The target was a DUF262 domain-containing protein.

Target sequence: MKEKAYCLDGYQRLAVAVVKQAVTDYEIALKKLKRNRKDIWASQMRNDCERFFEDEISMYTDIDGKAIMSAIKKRVGW

Starting nanobody, numbered sequentially along the chain: DVQLVESGGGSVQAGGSLRLSCAASGRISSFFAMAWFRQAPGKEREFVVAILIRSGTTSYADSVKGRFTISVDNAKDTVYLQMNSLKPEDTAVYYCAAIRSYDIGPDKIDYWGLGTQVTVSS

Structure prediction before any mutation:
């Protein structure tokens, strides 16, 4: 992750918090959608989180974003 | 569509304090993160501090940790930077930044303010 190699001061500490927030938001969104499939806010949050996990997360962690999504889906009984 | 306007800059003696404000034209609760960056003449723009709006999680550059504090007033859609124990090397133009997406990389910043000058004399 080449951009991260030169932005070390303080920036790496946020990477964990960013991933944690996306995981939390995704779990909440999926739980809300289980209760109400037409929850607009939950649907939008799900989409934003999935975009991050699929397209952007490699800048923040070595863990595969698809593996993260699968684990959360299993945890909530999706 | 959102504008960020910094204020509170000025000149101060070393050891002094300043408080910067960044007023947003929209709801800051819609952002994922807000940040302060700074740029001294002839240098690259440097990360100072960021806050994740929903969790309140902060991260400071080591050079300012313990001296600078970021805070948020959601009711006023304003972010503050309290700068204490100021040093001549803190002299820079300070920029407010806002990010809507989970990707907080500096190249992903959605909105920048115009900047406010801080000058610290020895």
């Amino acid at each position: 992750m080449k951009e991260k190699a030169y932005c070390l001061d303080g920036y790496q500490r946020l990477a964990v918090a960013v991933v944690k927030q996306a995981v939390t938001d995704y779990e909440i969104a999926l739980k809300k959608l289980k209760r109400n499939r037409k929850d607009i806010w939950a649907s939008q949050m799900r989409n934003d989180c999935e975009r991050f996990f699929e397209d952007e997360i490699s800048m923040y962690t070595d863990i595969d974003g698809k593996a993260i999504m699968s684990a959360i889906k299993k945890r909530v009984g999706w | 569509d959102v504008q960020l306007v910094e204020s509170g800059g000025g000149s101060v003696q070393a050891g002094g304090s300043l408080r910067l404000s960044c007023a947003a034209s929209g709801r800051i609760s819609s952002f994922f993160a807000m940040a302060w960056f700074r740029q001294a003449p002839g240098k690259e723009r440097e990360f100072v501090v960021a806050i994740l709006i929903r969790s309140g999680t902060t991260s400071y550059a080591d050079s300012v940790k313990g001296r600078f504090t970021i805070s948020v007033d959601n009711a006023k859609d304003t972010v503050y930077l309290q700068m204490n124990s100021l040093k001549p090397e803190d002299t820079a133009v300070y920029y407010c930044a806002a990010i809507r997406s989970y990707d907080i990389g500096p190249d992903k910043i959605d909105y920048w303010g115009l900047g406010t000058q801080v000058t610290v004399s020895s």

All structures and effects on binding here were computed, so they are plausible estimates rather than measurements.

## Mutant 1

The first substitution was Phe32 to Leu in the binder's CDR1, where the ring had rested against target Val18 and Gln21. The mutant came out ahead in the prediction and became the current lead. Leucine kept both partners, while binder Ala50, Leu52 and Ser59 gained packing along the same target helix. The smaller side chain may have let that face settle closer.

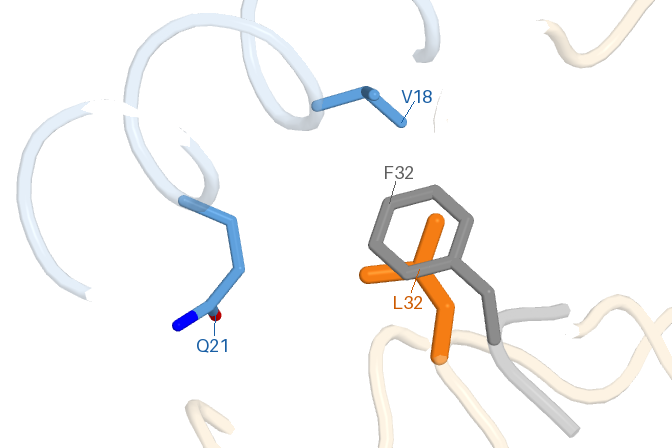
Phe32 to Leu beside target Val18 and Gln21, with the old side chain gray, the new one orange and target residues blue. Throughout, dashed lines are the polar contacts of just the one model drawn; the discussion ignores those that don't recur across predictions.

## Mutant 2

Asp103 to Ser removed a CDR3 carboxylate that lay against the similarly charged target Glu56. This was predicted to be harmful. Serine hardly reached Glu56, so the lost packing may have outweighed both the relief of repulsion and a new salt bridge from binder Lys108 to that glutamate.

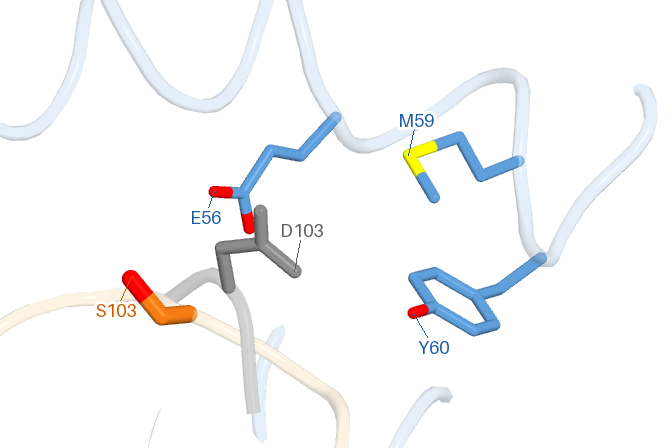
Asp103 to Ser, with target Glu56, Met59 and Tyr60.

## Mutant 3

Ser59 to Thr in CDR2 came with Ile104 to Asn, Gly105 to Phe and Pro106 to Gln in CDR3. Ser59 had hydrogen-bonded to the backbone of target Gly10 and Leu14, and Ile104 had nestled among target Tyr11, Leu14, Ala15, Val18 and Tyr60. Pro106 had leaned on Tyr11, which Gly105 only brushed.

The modelled interface deteriorated. The binder shifted, Asn104 had no stable partner, and Phe105 took over part of the isoleucine's patch. A polar amide probably suited that greasy surface poorly, though it was not tested alone.

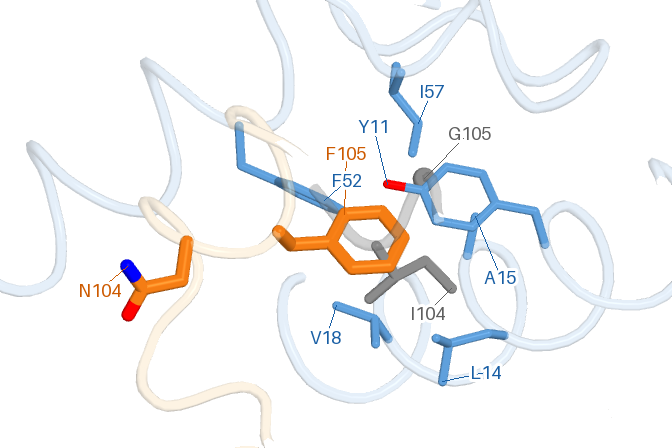
Gly105 to Phe and Ile104 to Asn near target Tyr11, Leu14, Val18 and Phe52, with the old binder overlaid on the new pose.

## Mutant 4

Gly105 to Ala added a methyl group where CDR3 had grazed target Tyr11 and Tyr60. It was predicted to be harmless but no real gain, and was not kept. Ala105 made a backbone hydrogen bond to target Tyr60, apparently worth little here.

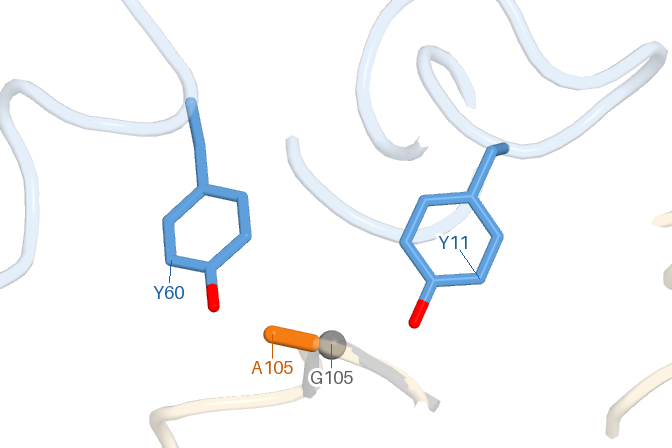
Gly105 to Ala, with target Tyr11 and Tyr60.

## Mutant 5

This mutant combined Ser59 to Gly, Tyr102 to His and Ile104 to Val. Ser59 and Ile104 had both touched target Leu14. Tyr102, in CDR3, had lain among target Val18, Ala22, Asp48, Cys49 and Phe52 and hydrogen-bonded to Asp25.

It came out far behind in the prediction. Histidine still bonded to Asp25 but lost Val18 and Cys49, glycine lost the serine's hydrogen bonds, and valine kept only a backbone bond to target Tyr60. Shrinking all three likely removed too much contact.

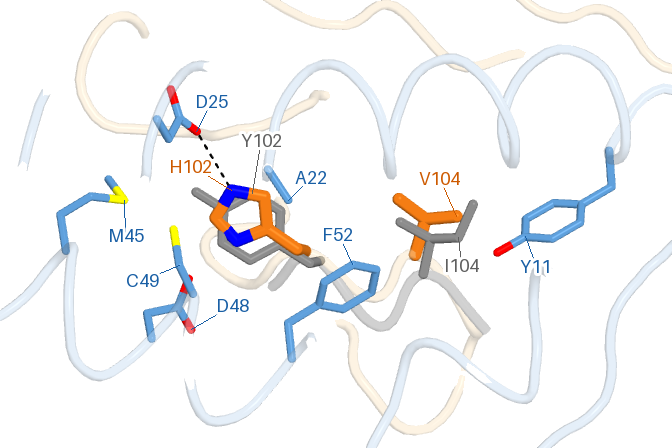
Tyr102 to His and Ile104 to Val, with target residues including Tyr11, Asp25, Asp48 and Phe52.

## Mutant 6

Ile104 to Val was then tried alone, trimming a methyl group from the residue on the target's hydrophobic patch. The modelled interface deteriorated. Valine still reached target Leu14 and Val18 but no longer packed against Tyr11, Ala15 or Tyr60, suggesting that the patch needed isoleucine's extra length.

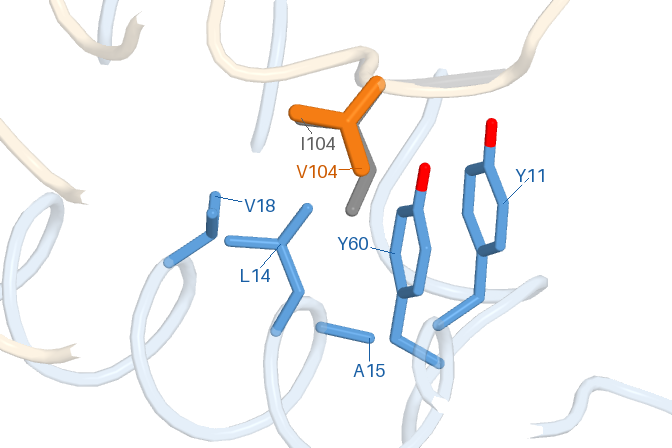
Ile104 to Val among target Tyr11, Leu14, Ala15, Val18 and Tyr60.

## Mutant 7

Leu32 to Phe was joined by Thr57 to Leu in CDR2 and Asp103 to Asn. Leu32 had touched target Val18 and Gln21, Thr57 had skimmed Ala17, and Asp103 had faced Glu56.

The set was predicted to be harmful. Leu57 packed against Ala17 and Asn103 hydrogen-bonded to target Tyr60, but binder Leu52 and Tyr102 lost Val18. Undoing the first substitution plausibly contributed.

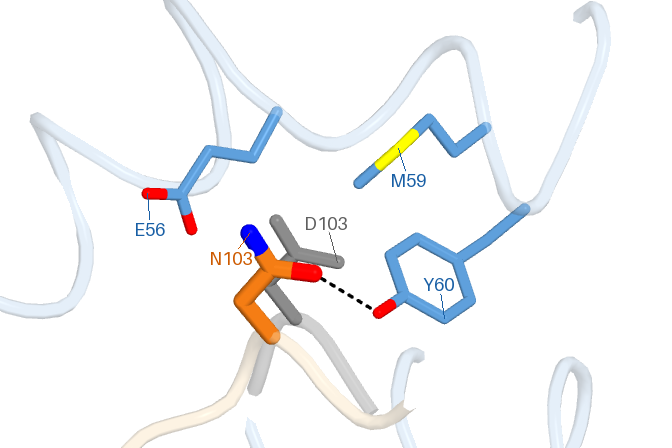
Asp103 to Asn, with target Glu56, Met59 and Tyr60.

## Mutant 8

The substitutions were Ile53 to Met in CDR2, Asp103 to Asn, Gly105 to Ala and Pro106 to Ile. Ile53 had had no consistent partner, Asp103 had abutted target Glu56, and the other two had bordered Tyr11.

The modelled interface improved, and all four entered the current lead. Asn103 kept the Glu56 packing without the repulsion, and both it and the Ala105 backbone hydrogen-bonded to target Tyr60. Met53 and Ile106 made little or no contact. Removing the charge while keeping the size, unlike serine, was a plausible benefit, but no single substitution could be credited.

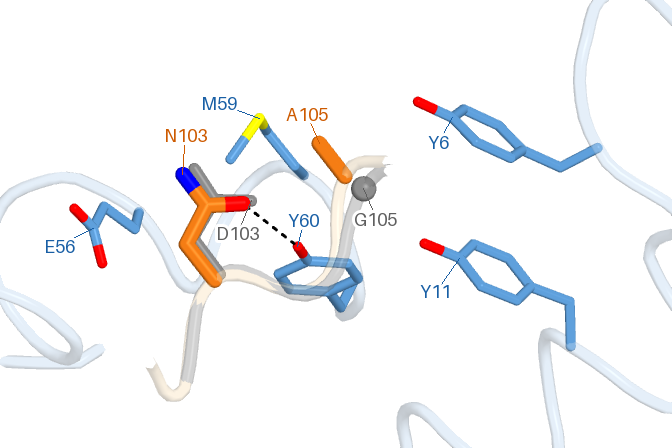
Asp103 to Asn and Gly105 to Ala, with target residues including Tyr11, Glu56 and Tyr60.

## Mutant 9

CDR3 received Tyr102 to Trp, Asn103 to Leu and Ile106 to Gly. Tyr102 and Asn103 had hydrogen-bonded to target Asp25 and Tyr60 respectively, while Ile106 had scarcely met Tyr11.

The mutant fell far behind in the prediction and could not be placed reliably on the target. Tryptophan may have been too bulky for the tyrosine's site, but there were no trustworthy contacts to confirm that.

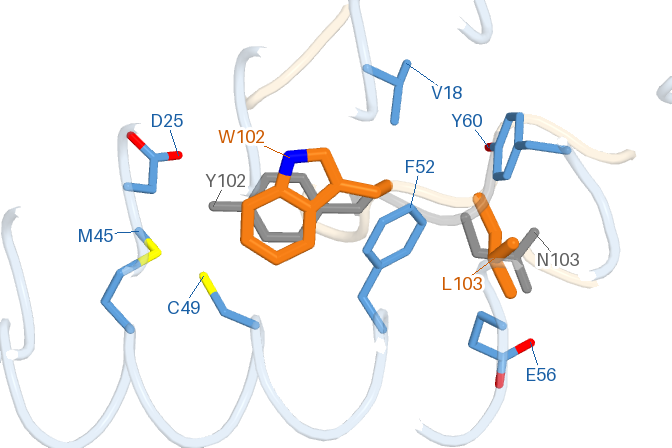
Tyr102 to Trp and Asn103 to Leu, with target residues including Asp25, Phe52, Glu56 and Tyr60.

## Mutant 10

Phe31 to Leu altered a CDR1 residue with no lasting target contact. It came out level with the current lead in the prediction and was not kept. Leucine also stayed off the target, which probably explained the indifference.

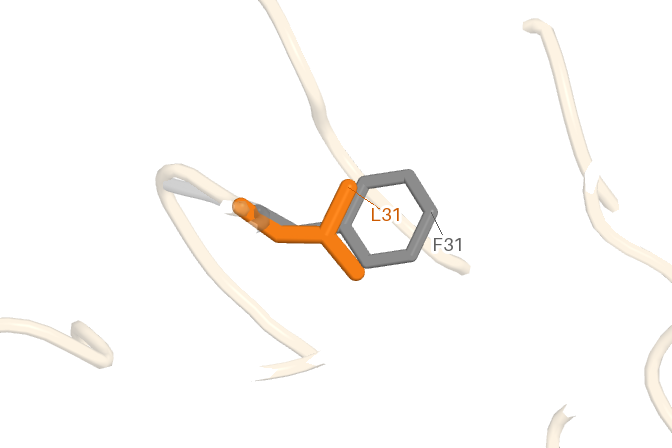
Phe31 to Leu, with no target residue near enough to draw.

## Mutant 11

Next came Ser59 to Leu, Asn103 to Gly and Ile104 to Val. The old residues had engaged, respectively, the target's Gly10 and Leu14 backbone, its Glu56 and Tyr60, and its hydrophobic patch.

The modelled interface deteriorated sharply. The binder moved, Leu59 lay against target Arg13 and Ala17 without the serine's hydrogen bonds, and residues 103 and 104 nearly disengaged. The other substitutions likely compounded the cost already seen for valine.

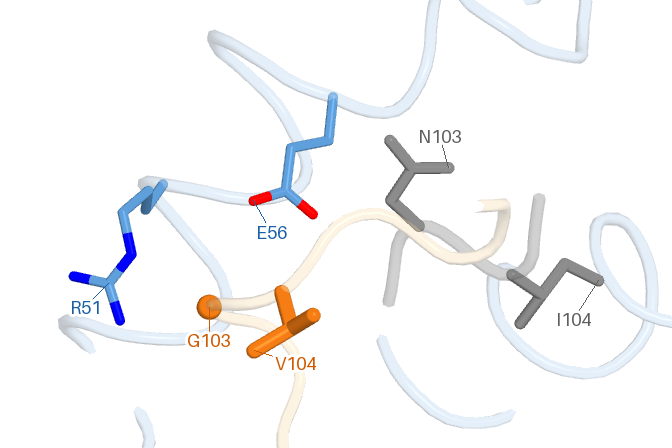
Ile104 to Val and Asn103 to Gly near target Arg51 and Glu56, with the old binder overlaid on the new pose.

## Mutant 12

Ser55 to Arg in CDR2 accompanied Asp107 to Gly and Asp110 to Lys in CDR3. Ser55 had lightly touched target Gln21, and neither aspartate had a steady partner.

Together they were predicted to be helpful and joined the current lead. None of the new residues held a target contact. Binder Lys108 gained packing on target Met59, and a backbone hydrogen bond from Tyr102 to target Tyr60 replaced those from Asn103 and Ile104. The contacts did not clearly explain the gain, although added positive charge might have suited this site's several acidic residues.

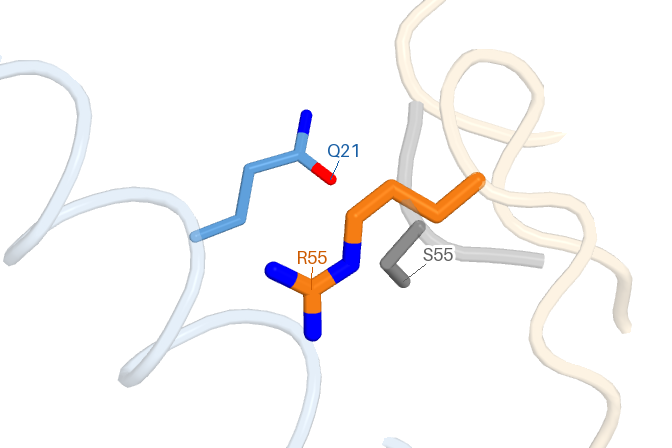
Ser55 to Arg, with target Gln21.

## Mutant 13

Leu32 to Phe, Leu52 to Ala in CDR2 and Ser59 to Gly all faced one target helix. There, Leu32 had touched Val18 and Gln21, Leu52 had covered Leu14 and Ala17, and Ser59 had bonded to the backbone.

The combination was predicted to be very harmful, and no dependable binding arrangement emerged. Losing packing and hydrogen bonds together may have loosened the hold on that helix.

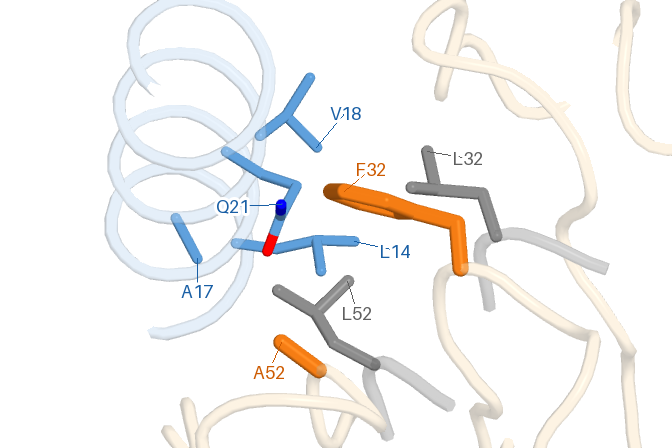
Leu32 to Phe and Leu52 to Ala, with target Leu14, Ala17, Val18 and Gln21.

## Mutant 14

Leu52 to Pro changed only the side chain covering target Leu14 and Ala17. The mutant came out far behind in the prediction. Proline just grazed Ala17, the binder shifted, and its Leu32 lost both partners. Proline probably lacked the reach and may also have distorted CDR2.

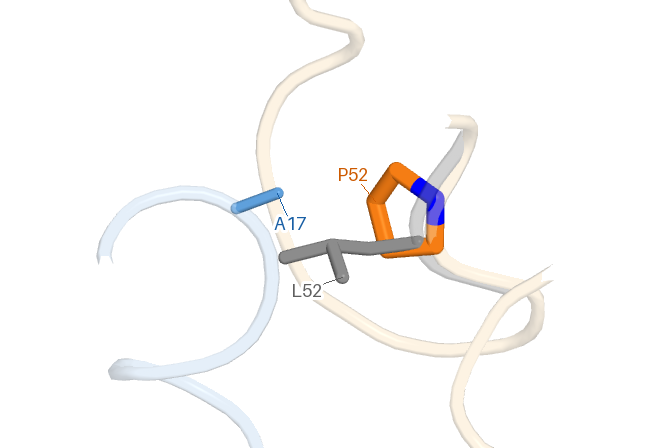
Leu52 to Pro near target Ala17, with the old binder overlaid on the new pose.

## Mutant 15

Ala50 to Ser added a hydroxyl to a CDR2 methyl group resting on target Leu14. The modelled interface deteriorated severely. Serine still touched Leu14, but the binder's framework Phe47 lost it, and Ser59 lost its bond to target Gly10. Burying a polar group against leucine likely unsettled these neighbours.

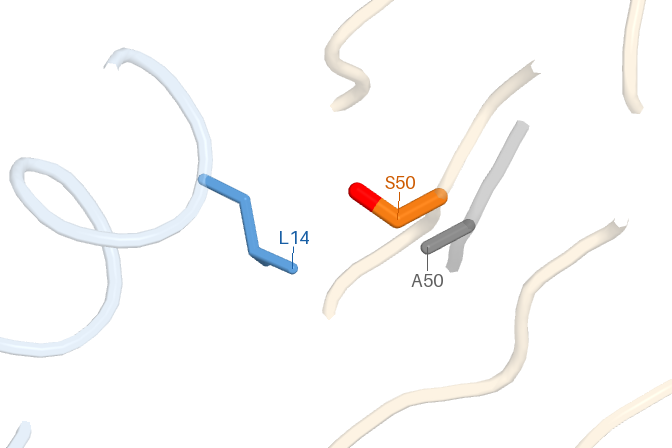
Ala50 to Ser, with target Leu14.

## Mutant 16

Leu32 to Phe, Ala50 to Tyr and Asn103 to Tyr introduced aromatic rings. Leu32 had met target Val18 and Gln21, Ala50 had met Leu14, and Asn103 had met Glu56.

This was predicted to be strongly harmful, with no credible placement on the target. Tyrosine may have overfilled the alanine's space, though the effects could not be separated.

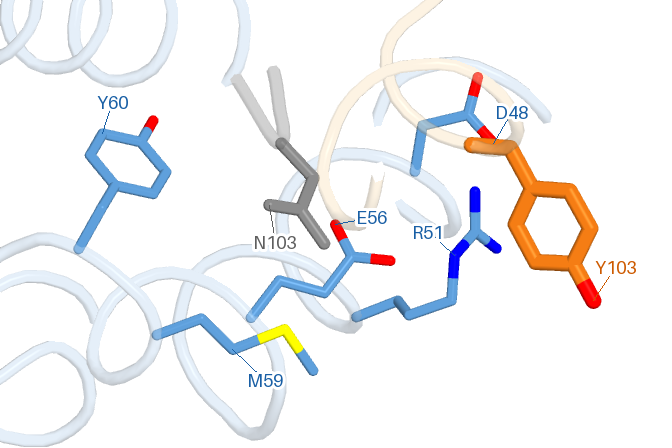
Asn103 to Tyr overlaid on the earlier design's pose, with target Asp48, Arg51, Glu56, Met59 and Tyr60.

## The resulting design

Mutant 12 was the best overall, far ahead of the start in the prediction and with a confidently modelled interface. Its new residues were Leu32, Met53, Arg55, Asn103, Ala105, Ile106, Gly107 and Lys110.

Final sequence: DVQLVESGGGSVQAGGSLRLSCAASGRISSFLAMAWFRQAPGKEREFVVAILMRRGTTSYADSVKGRFTISVDNAKDTVYLQMNSLKPEDTAVYYCAAIRSYNIAIGKIKYWGLGTQVTVSS

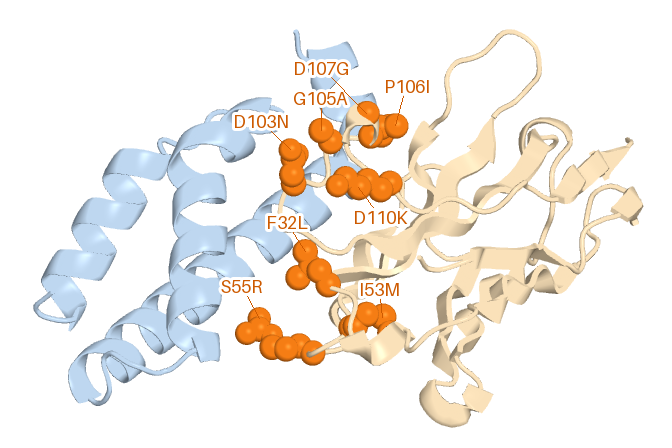
The final complex, with the target pale blue, the binder pale orange and side chains that differ from the start as orange spheres.

The predictions favored a closely fitted hydrophobic face along the target helix bearing Leu14 and Val18: leucines at binder positions 32 and 52, a small nonpolar Ala50 beside Phe47, and isoleucine rather than valine at 104. Polar contacts framed it, with binder Ser59 bonding to the target backbone, Asp62 pairing with Arg13, and Arg54 with Asp25. Binder Tyr102 combined broad aromatic packing with another bond to Asp25, although it and Ser59 were only ever changed alongside other residues.

The favored designs also had a neutral asparagine beside target Glu56 and a less acidic CDR3, each gained within a group of substitutions. The predictions argued against a hydroxyl at binder position 50, proline at 52, phenylalanine at 32, and shorter side chains at 103 or 104.